Recognition of a Bacteroidota arsenate reductase by a nanobody

The target was an arsenate reductase from Bacteroidota, and the binder was a nanobody (VHH) of 121 residues.

Target sequence: MTITVWHLSTCSTCSRILKELGLSDSNATLKDIKTDPVTKEELESMKANVGSYKALINGRSMQFRTMDKKARDLGEDEAKELLLSHYAFLKRPVIKIDDTYFVGNSKKIVAAAKSKLNHD

Starting nanobody: EVQLVESGGGLVQPGGSLTLSCAASGSTSNIYIMAWYRQAPGKKRELVAGISRGGRKYYMDSVKGRFTISRDNAKNSVYLQMNSLRAEDTAVYYCTAITYDEERGIIDLYWGQGTLVTVSS

Predicted complex (target, then binder):
């Protein structure tokens, strides 16, 4: 079982999730996205699994504002460029267990990751 | 806060060229992406080209090889050079900017008023 986690070490929610899943003291590869930014190749693999770059954007850090009130959804190309430009744009944690990705901090996602880790 | 002013639109014959300009003012140091969108009558707004803070450029497939995006950081301006224009390129072209306020953790998307490009066959 190969486990990689993209997280932010200063994020208390990430730390609680890693502790809950038993990944803080494990053989998992932990990557702090601030000091070890997500590569283009890593981002492409995440996008391929979840289906869109927009789905990887951290919704808590986004507020859409327009001067002419013609707001539109964030485009896939813009989402990709944001995700490559600054660590704050990526949902975290991103937990890869073998070929399966678990993105974000919702209870459902954390429970699904826990189930995967415990599957024999 | 960012203000965007487009210019350079007009009437042009097929095969002709135009250069669109977009000048950004206000809190321009927070700009991470500037892009051009267009909207033809009865169609959804679509991305044409964009340029990131790091200089990476991207284009929709139908304009690749004909359009070039560039920027002048000293003037906080972005340009769209449009060559080999076709009737299908007729649209209102909008400049956009995506900003990130690192201290507040806020992403904003700004739009200009648009500039009309008409390619008459």
């Amino acid at each position: 079982m190969t486990i990689t986690v993209w997280h932010l070490s200063t994020c208390s929610t990430c730390s609680r999730i890693l502790k809950e899943l038993g990944l803080s003291d494990s053989n998992a590869t932990l990557k702090d996205i601030k000091t070890d930014p997500v590569t283009k190749e890593e981002l492409e693999s995440m996008k391929a699994n979840v289906g869109s770059y927009k789905a990887l954007i951290n919704g808590r850090s986004m507020q859409f504002r327009t001067m002419d009130k013609k707001a539109r959804d964030l485009g896939e190309d813009e989402a990709k460029e944001l995700l490559l430009s600054h660590y704050a744009f990526l949902k975290r944690p991103v937990i890869k267990i073998d070929d399966t990705y678990f993105v974000g901090n919702s209870k459902k996602i954390v429970a699904a990751a826990k189930s995967k880790l415990n599957h024999d | 806060e960012v203000q965007l002013v487009e210019s350079g639109g007009g009437l042009v014959q097929p095969g002709g060229s135009l250069t669109l300009s977009c000048a950004a003012s206000g809190s321009t140091s927070n700009i991470y992406i500037m892009a051009w969108y267009r909207q033809a009558p009865g169609k959804k707004r679509e991305l044409v080209a964009g340029i990131s803070r790091g200089g990476r450029k991207y284009y929709m497939d139908s304009v690749k090889g004909r359009f070039t995006i560039s920027r002048d950081n000293a003037k906080n301006s972005v340009y769209l050079q449009m060559n080999s224009l076709r009737a299908e390129d007729t649209a209102v072209y909008y400049c956009t900017a995506i900003t990130y306020d690192e201290e507040r953790g806020i992403i904003d998307l700004y739009w200009g008023q648009g500039t009309l490009v008409t390619v008459s066959s």

The site on the target combined helices and loops. It offered acidic groups at Glu78 and Glu81, basic groups at Lys34, Arg65 and Arg92, hydroxyls at Ser61 and Ser85, and nonpolar surface at Met62, Phe64 and Phe89.

All structures and binding outcomes described here were computed, and none was measured. Each round introduced mutations into the best nanobody so far, called the parent sequence. Numbering runs sequentially along each chain and follows no antibody scheme.

1. The mutation E102D shortened an acidic side chain in CDR3. The starting nanobody could not be placed reliably on the target, so its Glu102 had no assignable partners. The change was expected to make little difference. The variant's placement was equally uncertain, and the parent sequence was kept.

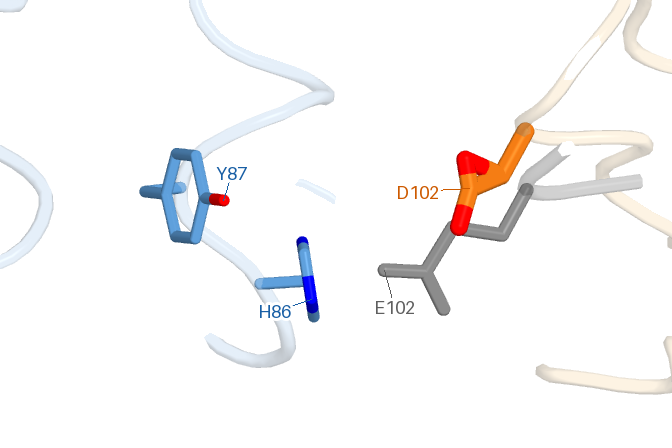
E102D is shown near target His86 and Tyr87, with the old side chain gray, the new one orange and target residues blue. The close-ups each come from a single predicted structure, whose polar contacts are dashed; the text goes by what most predictions agree on, which may be fewer bonds.

2. In CDR1, Y32I exchanged a tyrosine, also without assignable partners, for isoleucine. This was expected to help greatly, and the variant became the parent sequence. The nanobody now took a defined position, with its Ile32 against target His86 and Phe89. A compact, branched hydrocarbon probably fitted beside these rings better than the longer phenol had.

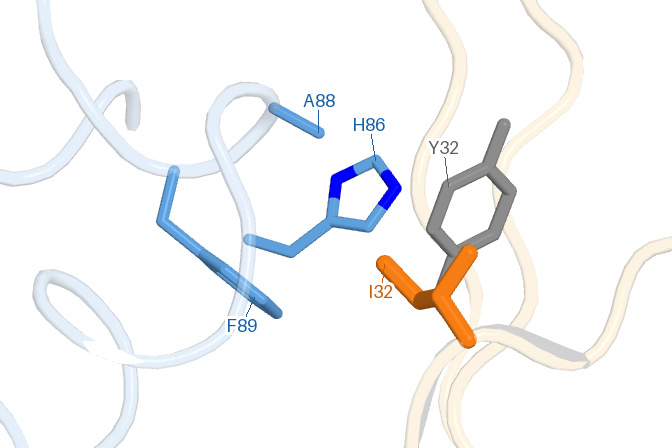
Y32I is shown with target His86, Ala88 and Phe89, the old binder superimposed on the new pose.

3. Y58S removed a CDR2 ring that had rested against target Glu81. The mutation was expected to hurt and was dropped. Serine still touched Glu81, but binder Tyr37 left target Glu78, and binder Arg56 lost its hydrogen bond to target Ser85. The ring may have helped seat the neighbouring side chains.

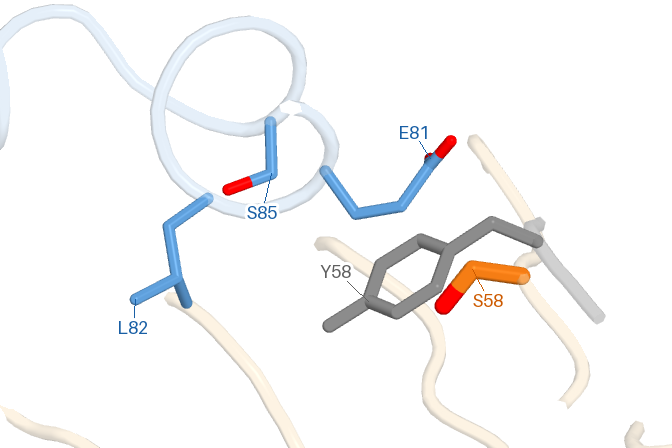
Y58S is shown beside target Glu81, Leu82 and Ser85.

4. Y58R replaced the same tyrosine, next to target Glu81, with a positively charged residue. It was expected to hurt badly and was set aside. The arginine formed a salt bridge with target Glu81 and touched Leu84, while binder Leu109 reached target Met62. However, binder Ser52 lost its packing and Arg56 its hydrogen bond, both with target Ser85. The new arginine may have competed with Arg56, which already paired with Glu81.

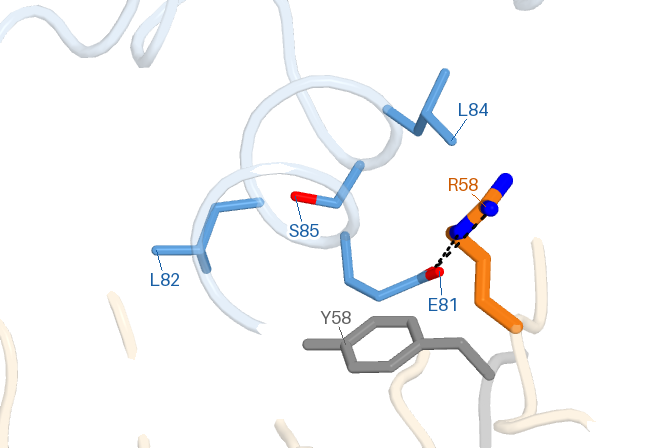
Y58R is shown with target Glu81, Leu82, Leu84 and Ser85.

5. R56V altered that CDR2 arginine, which engaged the target through a salt bridge to Glu81, packing against Leu84 and a hydrogen bond to Ser85. Expected to hurt severely, it was not retained. Valine made no persistent target contact, and binder Tyr100 parted from target His86. The short, neutral side chain apparently lacked the reach and polarity this patch required.

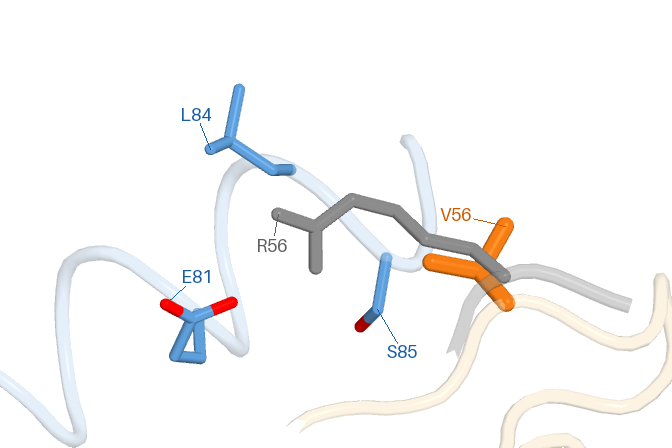
R56V is shown opposite target Glu81, Leu84 and Ser85.

6. This round combined I33F in CDR1 with E102V and D108H in CDR3. Binder Ile33 had lain against target Ser85 and Phe89, binder Glu102 had paired with target Lys34 and hydrogen-bonded to Tyr87, and binder Asp108 had grazed target Gln63. The set was expected to hurt greatly and was discarded. The phenylalanine touched target Leu82 and Ser85 but missed Phe89, and the valine only brushed target Tyr87. The histidine packed and hydrogen-bonded with target Arg65, while binder Arg56 lost its bond to target Ser85. Altered packing and lost polar contacts could both have contributed, so no single mutation could be blamed.

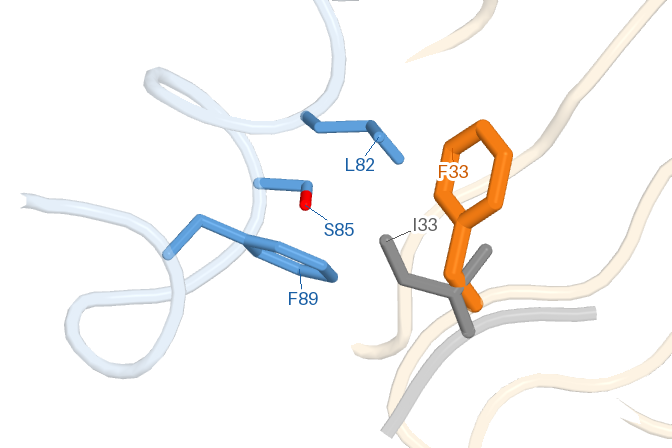
I33F is shown among target Leu82, Ser85 and Phe89.

7. Y58F, E102Y and G105Y were made together. The original tyrosine had touched target Glu81, the glutamate had engaged target Lys34 and Tyr87, and the CDR3 glycine's backbone had hydrogen-bonded to target Ser61. The combination was expected neither to help nor to hurt, and the parent sequence stood. Binder Phe58 stayed on target Glu81, and binder Tyr102 leaned on target Tyr87. Binder Tyr105 kept the backbone bond and added a hydrogen bond to the main chain of target Thr10, while binder Met60 met target Asp77. These gains may have offset the lost salt bridge.

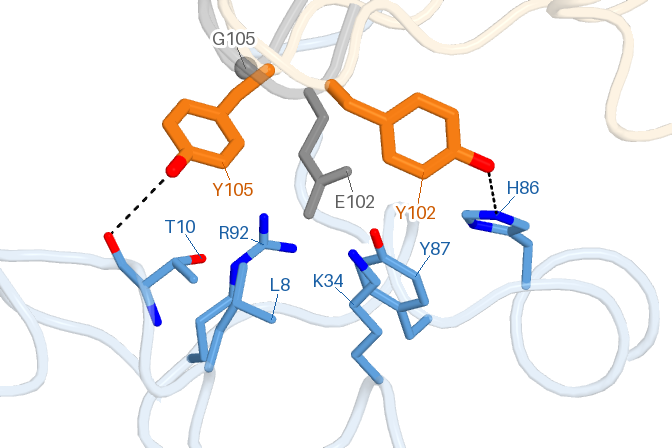
E102Y and G105Y are shown with target Thr10, Lys34, Tyr87 and nearby residues.

8. D108F put a ring in place of an aspartate that scarcely reached target Gln63. Little change in binding was expected, and the mutation was not adopted. The ring lay along target Gln63 and Arg65, and binder Leu109 gained contact with target Met62. Covering flexible, polar side chains perhaps offered little hydrophobic benefit.

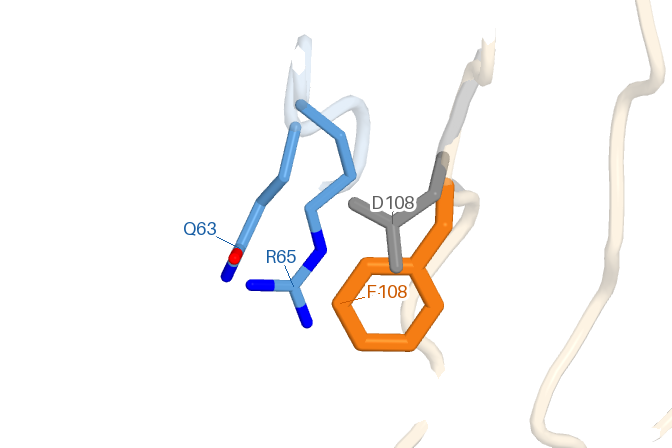
D108F is shown next to target Gln63 and Arg65.

9. L109F enlarged a CDR3 leucine that made only glancing contact with target Gln63 and Thr66. The mutation was expected to help and entered the parent sequence. Phenylalanine settled against target Met62 and Phe64, and its main chain hydrogen-bonded to that of target Gln63. The broad ring probably covered nonpolar surface that leucine had reached poorly.

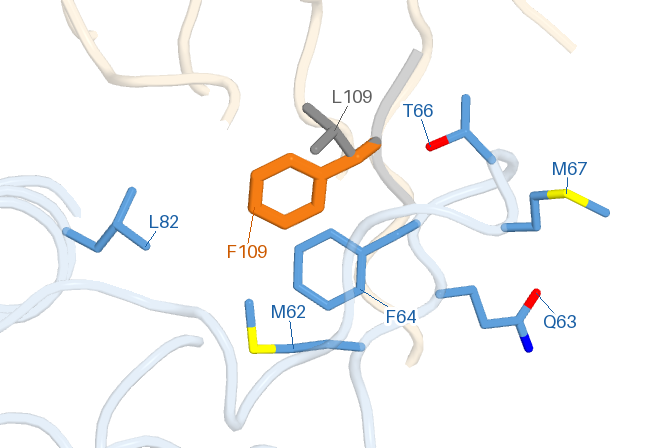
L109F is shown with target Met62, Gln63, Phe64, Thr66, Met67 and Leu82.

10. D108T neutralized an aspartate that, in the new parent sequence, formed a salt bridge with target Arg65. The expected effect was negligible, so aspartate stayed. Threonine rested against Arg65, and binder Glu1 took over the ion pairing, which may have compensated. Binder Phe109 also reached target Phe89, while binder Trp111 left target Lys69.

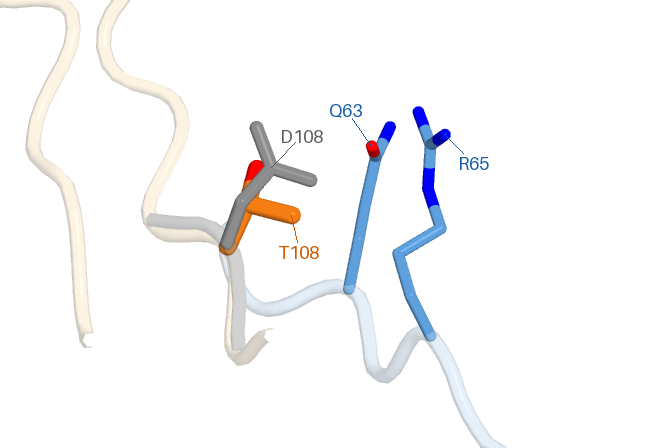
D108T is shown beside target Gln63 and Arg65.

11. Y100F removed the hydroxyl from a CDR3 ring lying across target His86, Tyr87 and Ala88. Binding was expected to remain about the same, and tyrosine was kept. Phenylalanine preserved the contacts with Tyr87 and Ala88, though not His86, suggesting that the ring did most of the work in this background.

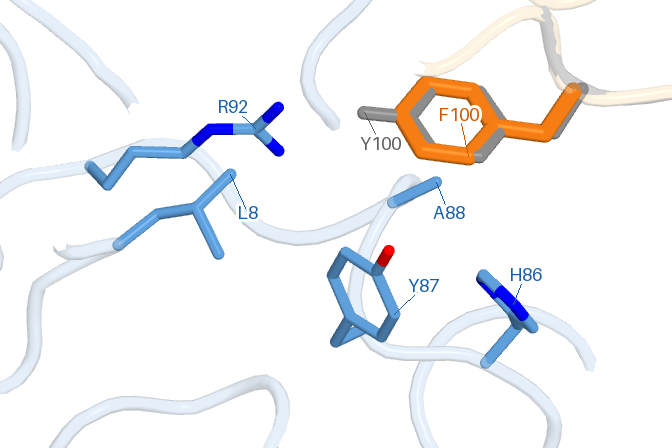
Y100F is shown with target Leu8, His86, Tyr87, Ala88 and Arg92.

12. In CDR2, S52H replaced a serine that just brushed target Ser85. This mutation was expected to hurt and went no further. Histidine pressed against Ser85, but binder Arg56 lost its hydrogen bond there, and binder Ile106 left target Gln63. The ring may have crowded a polar contact worth more than the added packing.

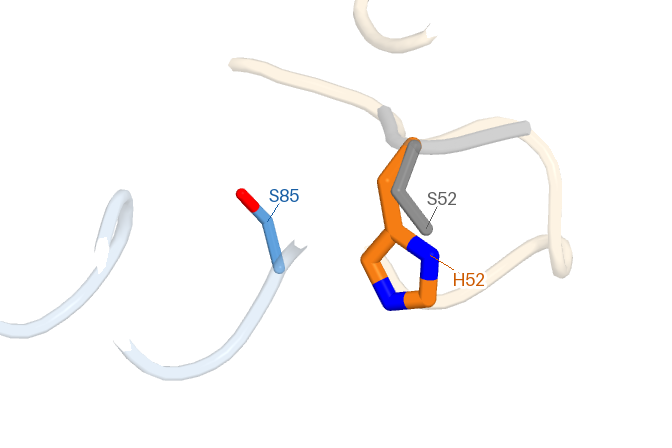
S52H is shown facing target Ser85.

13. This round joined S52N, Y58S and G105D. The serine had lightly touched target Ser85, the tyrosine had rested on target Glu81, and the glycine's backbone had bonded to target Ser61. Together they were expected to help, and all three entered the parent sequence. Binder Asn52 hydrogen-bonded to the backbone of target Ser85, and binder Ser58 still touched target Glu81. Binder Asp105 kept the backbone bond, adding hydrogen bonds to target Asn58 and Ser61 and a salt bridge to target Arg92. Framework residues Gln39, Lys44 and Arg45 gained packing with target Asp68, Asp73 and Thr66, respectively, while binder Ile106 and Trp111 left target Gln63 and Lys69. The new polar bonds plausibly drove the gain. Y58S, unfavorable alone, may simply have been carried along.

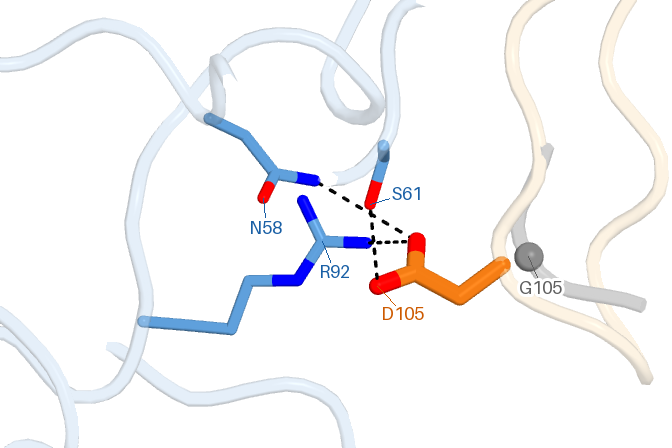
G105D is shown among target Asn58, Ser61 and Arg92.

14. D105S removed the carboxylate that engaged target Asn58, Ser61 and Arg92. It was expected to hurt, and the parent sequence was retained. Serine kept both bonds to Ser61 but lost the other two partners. In the framework, Gln39 left target Asp68, and Arg45 lost its packing with target Thr66 and its backbone bond to Asp68. This single substitution supported a role for the carboxylate in the preceding gain.

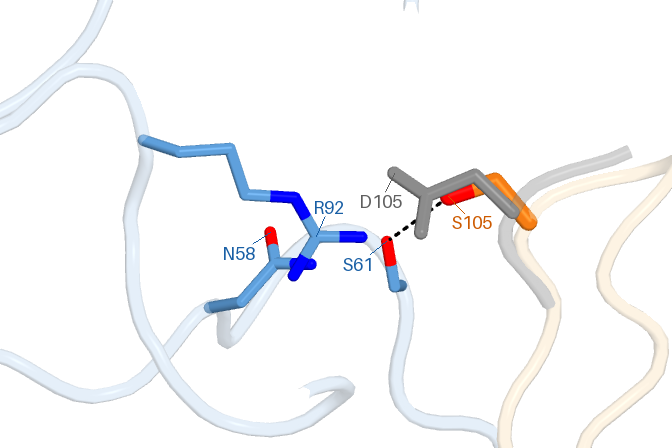
D105S is shown with target Asn58, Ser61 and Arg92.

15. E102L, D105N and F109I were introduced together. The glutamate had bonded to target Thr10 and Lys34, and the aspartate to target Asn58, Ser61 and Arg92. The phenylalanine had covered target Met62 and Phe64, with a backbone bond to Gln63. The trio was expected to hurt substantially and was rejected. Leucine touched only target Tyr87. Asparagine kept target Ser61, lost Asn58 and reduced the Arg92 salt bridge to a hydrogen bond. Isoleucine preserved its predecessor's contacts and added a backbone bond to target Arg65. Framework Trp111 gained target Met67, but framework Tyr37, Gln39 and Lys44 lost target Lys69, Asp68 and Asp73, respectively. Removing two salt bridges was a plausible cause, although the individual effects could not be separated.

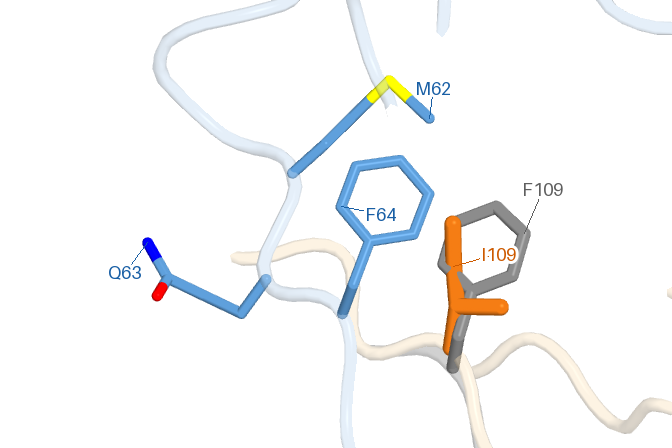
F109I is shown beside target Met62, Gln63 and Phe64.

16. F109M substituted a flexible chain for the ring lying on target Met62 and Phe64. The change was expected to hurt, so phenylalanine remained. Methionine touched Phe64 and made backbone bonds to target Gln63 and Arg65, but missed Met62. The same three framework contacts disappeared, while binder Asp108 and Trp111 met target Gln63 and Met67. The rigid ring probably seated this segment better.

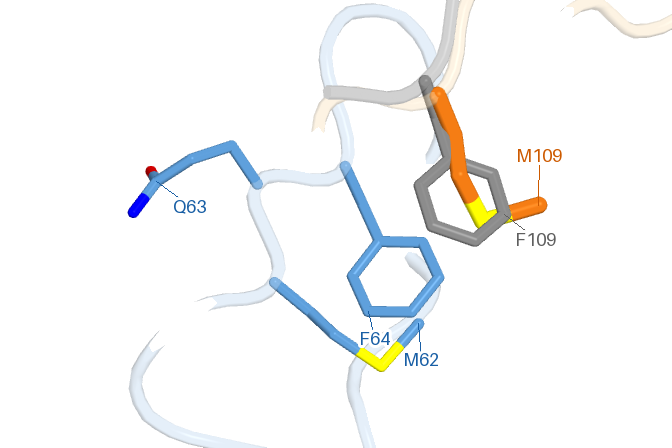
F109M is shown with target Met62, Gln63 and Phe64.

The best design emerged from round 13 and carried Y32I, S52N, Y58S, G105D and L109F. Its interface was modelled with confidence, and it was predicted to bind far better than the starting nanobody.

Final nanobody: EVQLVESGGGLVQPGGSLTLSCAASGSTSNIIIMAWYRQAPGKKRELVAGINRGGRKSYMDSVKGRFTISRDNAKNSVYLQMNSLRAEDTAVYYCTAITYDEERDIIDFYWGQGTLVTVSS

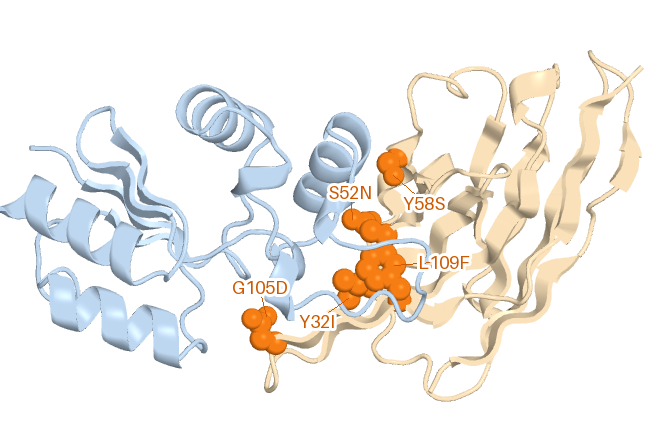
The whole final complex is shown with the target pale blue, the binder pale orange and the side chains that differ from the start as orange spheres.

The predictions favored two nonpolar anchors on the binder: a compact isoleucine at position 32 against target His86 and Phe89, with binder Ile33 alongside, and an aromatic ring at 109 over target Met62 and Phe64. They also favored two charged anchors: arginine at binder position 56, spanning target Glu81 and Ser85, and aspartate at binder position 105, joining target Asn58, Ser61 and Arg92. Binder position 108 accepted varied side chains, and position 100 accepted either ring tried. Binder Asn52 had support only in combination.

The predictions disfavored shortening and neutralizing the charged anchors, or giving the binder tyrosine at 32, histidine at 52, arginine at 58 or methionine at 109. Among single substitutions at binder position 58, neither matched tyrosine, despite the serine in the final design. Every variant that lost the hydrogen bond from binder Arg56 to target Ser85 was expected to bind less well, whatever contacts it gained in exchange.